Nanobody mutations against a Pseudomonas plecoglossicida DUF3298 protein

The starting design is a 118-residue nanobody that sits on a largely hydrophobic patch of strands and loops in a DUF3298 domain-containing protein from Pseudomonas plecoglossicida. Nothing here is measured in the lab: both the structures and the effects of mutations are computed.

Target: MKITKADIEGDFLNVVAEGYFFGHGAGSAANRVISVNLNLKTGEPVEFKDLFRAGYIKPINQLTASRLSSQIPDHWFETVTDDQCYYFDSSYLNLCFSEYGVASGANGNVTVSIKIKDLRGFVSLNGPLAFAF

Starting design: QVQLVESGGGLVQAGGSLRLSCAASGSISSILYMGWYRQAPGKERELVAAIFSVGRLIYYADSVKGRFTISRDNAKNTVYLQMNSLKPEDTAVYYCAAFDYLTPLRYWGQGTQVTVSS

In silico complex, binder last:
Amino acid sequence: MKITKADIEGDFLNVVAEGYFFGHGAGSAANRVISVNLNLKTGEPVEFKDLFRAGYIKPINQLTASRLSSQIPDHWFETVTDDQCYYFDSSYLNLCFSEYGVASGANGNVTVSIKIKDLRGFVSLNGPLAFAF
Amino acid sequence: QVQLVESGGGLVQAGGSLRLSCAASGSISSILYMGWYRQAPGKERELVAAIFSVGRLIYYADSVKGRFTISRDNAKNTVYLQMNSLKPEDTAVYYCAAFDYLTPLRYWGQGTQVTVSS
């Protein structure tokens, strides 16, 4: 694994690391992507769920699926999880999916970008994305 | 698996300077950042400064910008915090921290007291 992104937005750190993993036996390596997201003031992790108000999964799934259908029509995305891989900047929330997570291996690792302003009503007012509202 | 030893604290008059050091040893190849947290009595621990292994990225809390400088000696695996223009509000226990992004674990030193008298 190596770090491919590292940015600070306000007091929040977002790091993305990527690397190949070989399974047991002979076969192709599978790409993996992970994120590390920290509140730098407290030193505590910021999970994907911490960005949002309760009940967020359904509306975030709808946005994610909509964006994926535009870029990979034959995707098999079903849902985000409370610990979804992500990073954000001043304008976009980006969701990261490892190879085979939401689409065929021909797509490698997949990123879905959602404008933060489109998350109005879903974000936690006490969370890292509150700055945009 | 990572050991952190900090030094350099003490008592200093307001307006003075101190330099903190933190030496890291052990399995350090996946350390994302090293830095300094501080905790004053009755307050929450806060990150003061961090130096990252990538992008020449450095973080400072707003309260210390322009007064504190973090630096790293890669040959010694040591991070330094130069603290200038010290104020009584800087009085705290300062903890060295290192974050391993693969485990993921955060490691802490034992802390060193900094006291700034008026």
């Amino acid at each position: 694994m190596k770090i491919t992104k590292a940015d600070i937005e306000g007091d929040f750190l977002n790091v993305v690391a990527e690397g190949y993993f070989f399974g047991h036996g002979a076969g192709s390596a599978a790409n993996r992507v992970i994120s590390v997201n920290l509140n730098l003031k407290t030193g505590e992790p910021v999970e994907f769920k911490d960005l949002f108000r309760a009940g967020y999964i359904k509306p975030i799934n709808q946005l994610t699926a909509s964006r994926l259908s535009s870029q990979i029509p034959d995707h098999w995305f079903e849902t985000v999880t409370d610990d979804q891989c992500y990073y954000f900047d001043s304008s976009y929330l980006n969701l990261c999916f490892s190879e085979y997570g939401v689409a065929s291996g021909a797509n490698g690792n997949v990123t879905v970008s959602i404008k933060i302003k489109d998350l109005r009503g879903f974000v936690s007012l006490n969370g890292p994305l509150a700055f945009a509202f | 698996q990572v050991q952190l030893v900090e030094s350099g604290g003490g008592l200093v008059q307001a307006g003075g300077s101190l330099r903190l050091s933190c030496a890291a040893s052990g399995s350090i190849s996946s350390i994302l950042y090293m830095g300094w947290y501080r905790q004053a009595p009755g307050k929450e621990r806060e990150l003061v400064a961090a130096i990252f292994s990538v992008g020449r990225l450095i973080y400072y809390a707003d309260s210390v910008k322009g007064r504190f400088t973090i630096s790293r000696d890669n040959a010694k695996n040591t991070v330094y915090l130069q603290m200038n223009s010290l104020k009584p509000e800087d009085t705290a226990v300062y903890y060295c921290a290192a974050f391993d992004y693969l485990t993921p674990l955060r490691y802490w030193g034992q802390g060193t007291q900094v006291t700034v008298s008026s």

Numbering is sequential along each chain. In CDR1, L32 rests on target V15 and Y33 on target L38. CDR2 residues F52, V54, L57 and Y59 cover target I3, I8, L13 and L40. In CDR3, F99 meets target V36 and L38, Y101 meets target I3 and A17, L102 lies against target M1, and R106 reaches target G43 and E44. Framework residues Y37 and L47 touch target G43 and L40, respectively. Each candidate mutates the parent, the best nanobody so far.

1. Our model suggests that L32T hinders recognition of the target. Leucine lies against target V15, whereas threonine touches target I3 instead, and binder Y33 picks up target L13. A shorter, more polar side chain probably covers this hydrophobic strand surface less well. L32 stays.

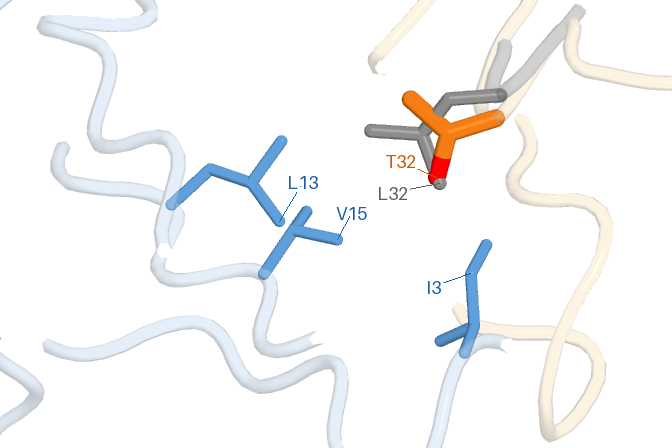
L32T beside target I3, L13 and V15, with the old side chain in gray, the new one in orange and target residues in blue. Here and below, any dashes link polar atoms that lie close in one sampled model; the description keeps to bonds found in a majority of the models.

2. In terms of predicted binding, V54Y is an improvement over the parent. Valine reaches only target I3. Tyrosine keeps that contact, extends to target K5 and A6, and hydrogen-bonds to the backbone of target T4, while binder Y33 gains target L13 and L40. A broad ring with a polar tip seems to suit this stretch, which offers both nonpolar surface and accessible backbone. V54Y is carried forward.

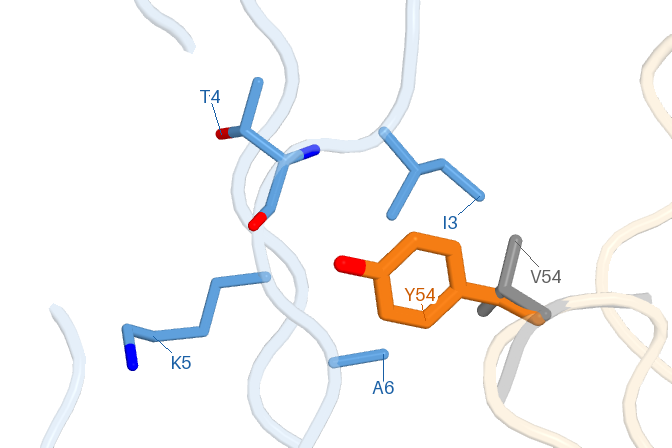
V54Y with target I3, T4, K5 and A6.

3. For the F99V+R106L candidate, we'd expect binding to be much weaker than the parent's. Valine keeps target L38 but gives up target V36, which binder P104 now touches. Leucine at 106 stays against target G43 without arginine's hydrogen bond to its backbone. Either loss could matter, and this candidate does not separate them. Neither mutation is kept.

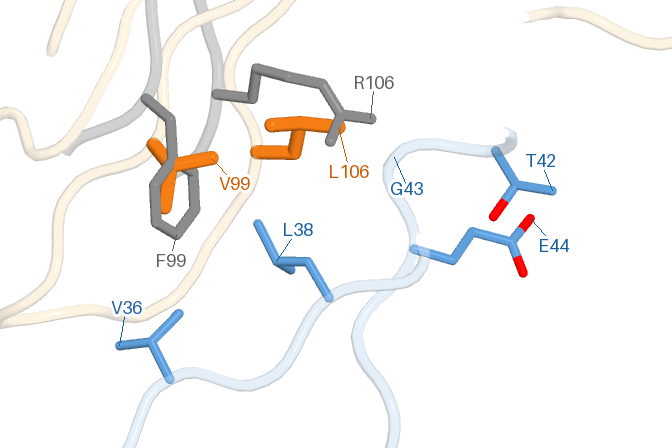
F99V+R106L with target V36, L38, T42, G43 and E44.

4. The modelled grip of the L32V candidate on the target loosens. Valine retains target V15 and adds target I3, and binder L57 gains target D7, so the contacts alone do not explain the decline. Valine and threonine are both short and branch close to the backbone, which suggests that leucine's shape matters as well as its hydrophobicity. The parent is unchanged.

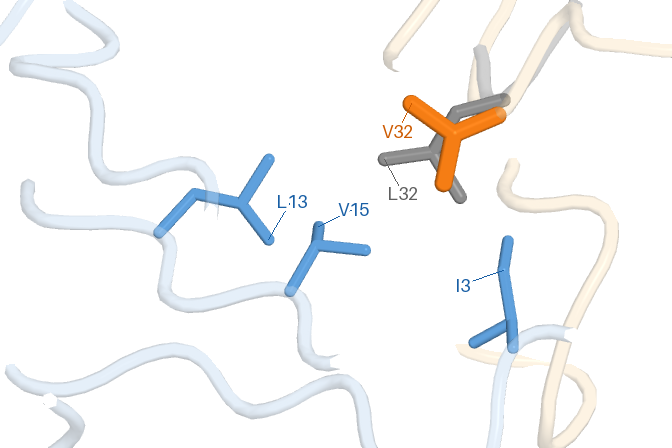
L32V with target I3, L13 and V15.

5. Our model suggests that Y54N+Y101R severely hinders recognition of the target. In the parent, Y54 lies along target I3 through A6, while Y101 covers target I3 and A17 and hydrogen-bonds to the backbone of target M1. The candidate cannot be placed reliably. Trading both rings around target I3 for polar or charged groups plausibly removes important hydrophobic cover, though neither mutation can be blamed alone. Both tyrosines stay.

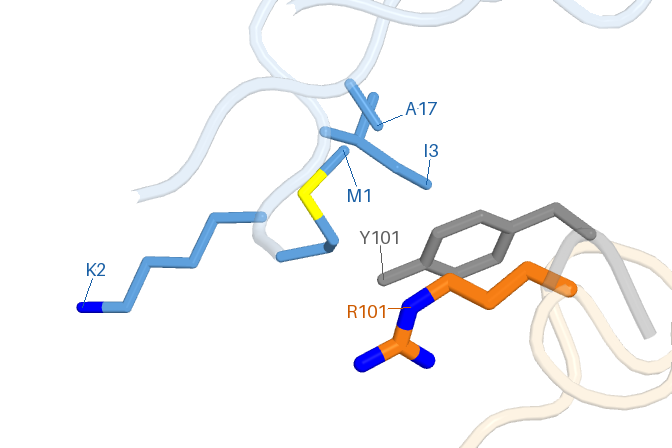
Y101R with target M1, K2, I3 and A17, the variant overlaid on the parent's pose.

6. In terms of predicted binding, L102A is a large step backward from the parent. This CDR3 leucine rests on target M1, and with alanine the nanobody has no dependable position on the target. A methyl group is probably too short to replace leucine against the nonpolar methionine. L102 is retained.

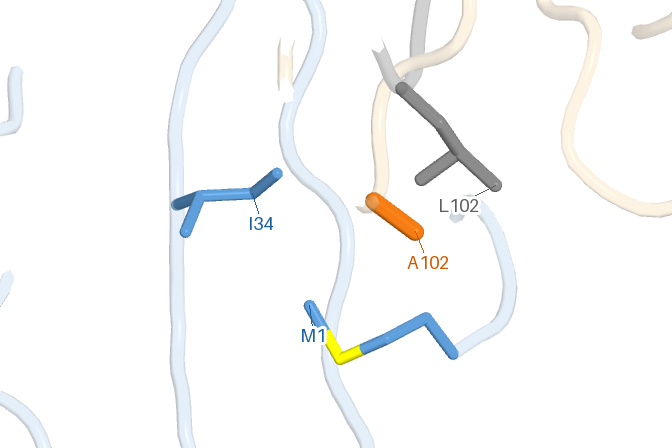
L102A with target M1 and I34.

7. For the F52Y candidate, we'd expect binding to be stronger than the parent's. The CDR2 ring keeps target L13 and L40 but leaves target I8. Binder Y33 shifts from target L13 and L40 to target L38 and G43, hydrogen-bonding to the latter's backbone, and binder L47 loses target L40. The added hydroxyl has no evident target partner, so the benefit may come from this resettling. F52Y joins V54Y in the parent.

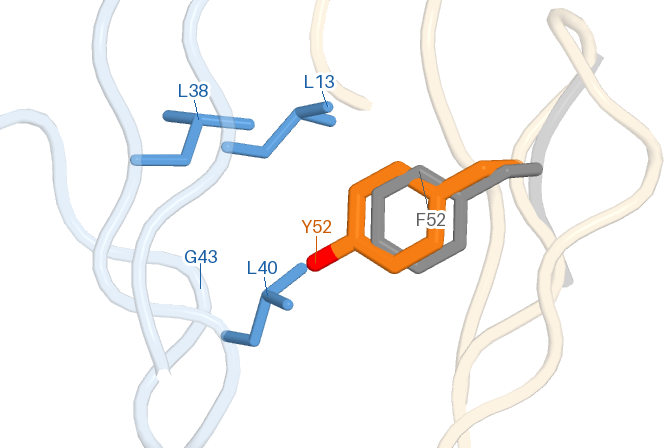
F52Y with target L13, L38, L40 and G43, the old binder overlaid on the new pose.

8. The predicted grip of the L102D+R106K candidate loosens sharply. The parent has L102 against target M1 and a salt bridge from R106 to target E44, but the candidate's placement is too uncertain to assign contacts. Lysine preserves the positive charge, whereas aspartate brings a charge to a nonpolar contact. Given the L102A result, L102D is the likelier cause, though it is not tested alone. The pair is dropped.

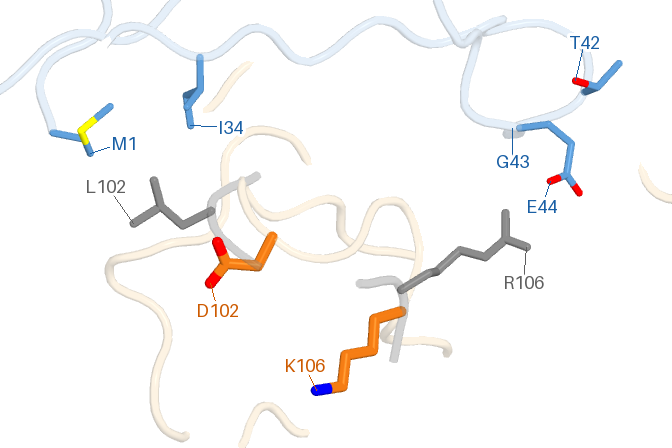
L102D+R106K with target M1, I34, T42, G43 and E44.

9. Our model suggests that Y54N+Y101R, now on the parent carrying F52Y, greatly hinders recognition. Here Y54 covers target I3 and A6, and Y101 covers target I3, A17 and V36. Once again, no trustworthy arrangement emerges without them. All these partners are nonpolar and seem poorly matched to asparagine and arginine. The parent stands.

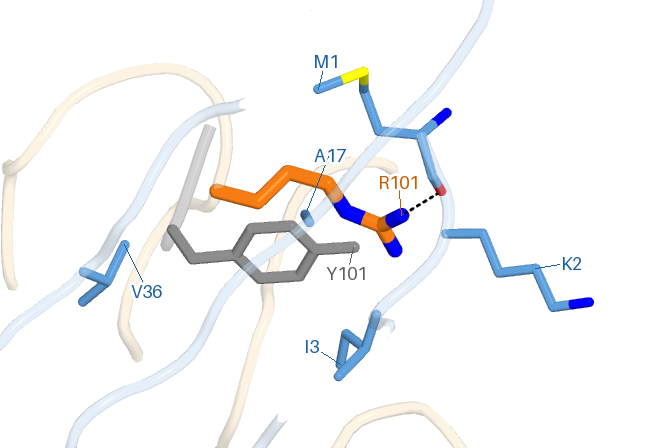
Y101R with target M1, K2, I3, A17 and V36.

10. In terms of computed binding, Y33D is a major step backward. The CDR1 tyrosine lies against target L38 and G43 and hydrogen-bonds to that glycine's backbone. With aspartate, the complex is poorly defined. The short, charged side chain probably can neither cover the leucine nor reach the backbone partner. Y33 remains.

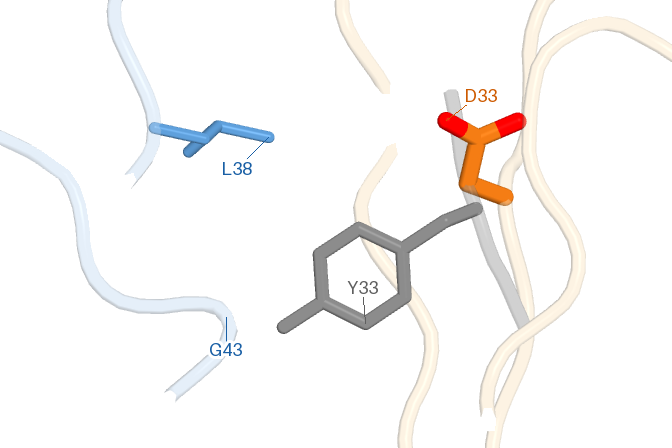
Y33D with target L38 and G43, the variant overlaid on the parent's pose.

11. For the Y54H candidate, we'd expect binding to be far weaker than the parent's. Where tyrosine sits against target I3 and A6, histidine only grazes target I3, and binder F99 also loses target P45. Aromatic character alone appears insufficient here, perhaps because histidine's ring is smaller and more polar. Y54 stays.

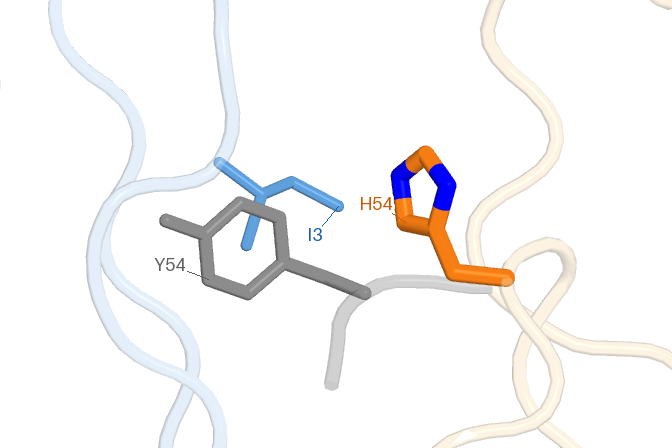
Y54H with target I3, the old binder overlaid on the new pose.

12. The modelled grip of the Y59I+R106K candidate tightens. In CDR2, isoleucine keeps tyrosine's contact with target L40 but not with target K41. In CDR3, lysine maintains the salt bridge to target E44. Binder L47 loses target K41 and binder Y101 loses target V36, so the contacts offer no clear reason for the gain, and neither mutation can take sole credit. Lysine's acceptability here does point further toward L102D as the problem in candidate 8. Both Y59I and R106K are carried forward.

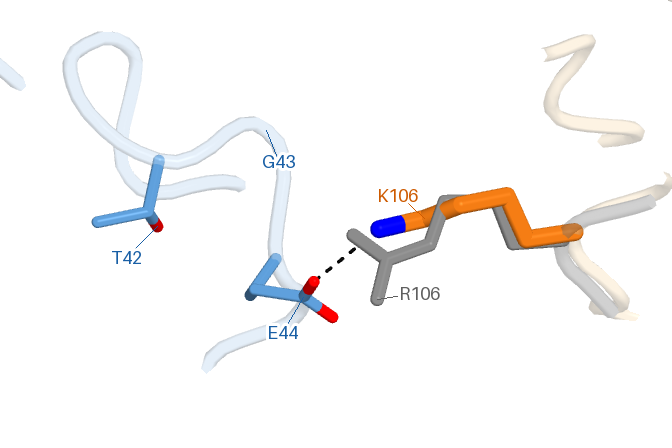
R106K with target T42, G43 and E44.

13. Our model suggests that Y54R strongly hinders recognition of the target. Tyrosine's contacts with target I3 and A6 disappear, and arginine finds no lasting partner. Despite its length, a flexible, charged side chain seems a poor substitute for a broad ring on these nonpolar residues. The mutation is discarded.

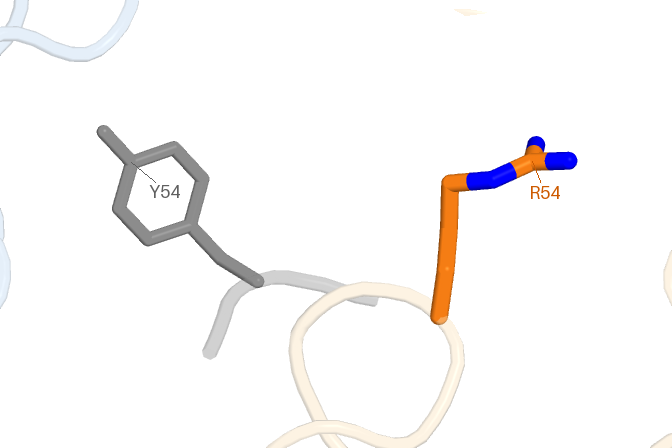
Y54R, with the old binder overlaid on the new pose and no target residue near enough to draw.

14. In terms of predicted binding, F99V alone is a large step backward from the parent. Phenylalanine spans target V36, L38 and P45, while the valine candidate has no reliable fit. Valine is also hydrophobic, so the ring's reach and area are probably what count. This mutation could account for much of the loss in candidate 3, although the parent differs. F99 is retained.

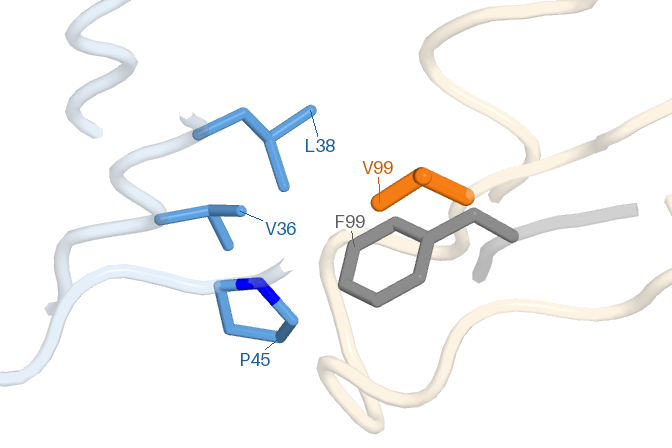
F99V with target V36, L38 and P45.

15. For the Y101L candidate, we'd expect binding to be weaker than the parent's. Leucine keeps target I3 but exchanges target A17 for target V36, which binder L32 now touches too. A nonpolar replacement seems to preserve part of tyrosine's role, yet the new contacts apparently do not make up for the ring reaching target A17. Y101 stays.

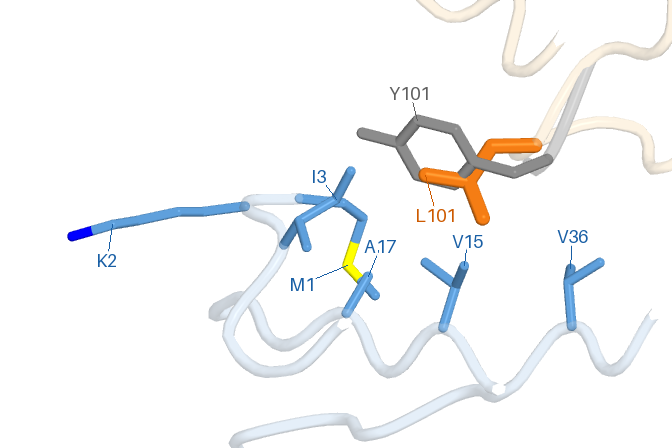
Y101L with target M1, K2, I3, V15, A17 and V36.

The best design overall is F52Y+V54Y+Y59I+R106K. It is predicted to bind far better than the starting design, and its interface is modelled with confidence.

Final design: QVQLVESGGGLVQAGGSLRLSCAASGSISSILYMGWYRQAPGKERELVAAIYSYGRLIIYADSVKGRFTISRDNAKNTVYLQMNSLKPEDTAVYYCAAFDYLTPLKYWGQGTQVTVSS

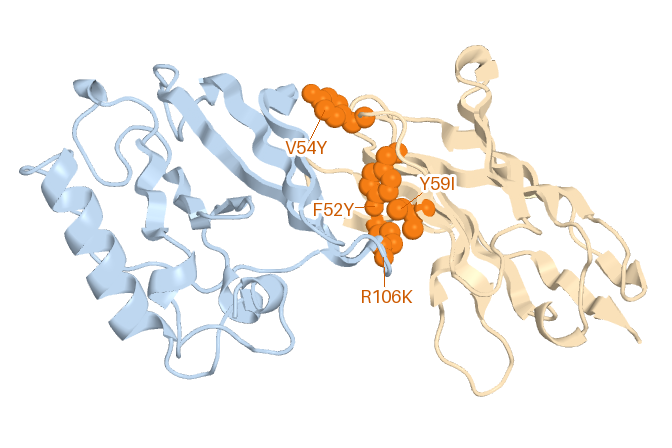
The whole final complex, with the target in pale blue, the binder in pale orange and the side chains that differ from the start as orange spheres.

Against this target, the predictions favor large aromatic side chains spread over the hydrophobic strands: binder Y54 on target I3 and A6, Y101 on target I3 and A17, F99 on target V36, L38 and P45, and Y52 on target L13, L38 and L40. They prefer leucine at binder positions 32 and 102, against target V15 and M1. Binder L57 and I59 complete the nonpolar cover around target I8 and L40.

The favored polar contacts cluster at target T42 through E44. Binder Y33 covers target L38 while hydrogen-bonding to the backbone of target G43, binder Y37 bonds to the backbone of target T42, and a positive side chain at binder position 106 pairs with target E44. The gain from I59 and K106 is supported only as a pair. The predictions argue against shrinking the side chains at binder positions 32, 54, 99, 101 and 102, and against charge at 33 and 54. Charge at 101 and 102 also looks unfavorable, though it appears only alongside other mutations.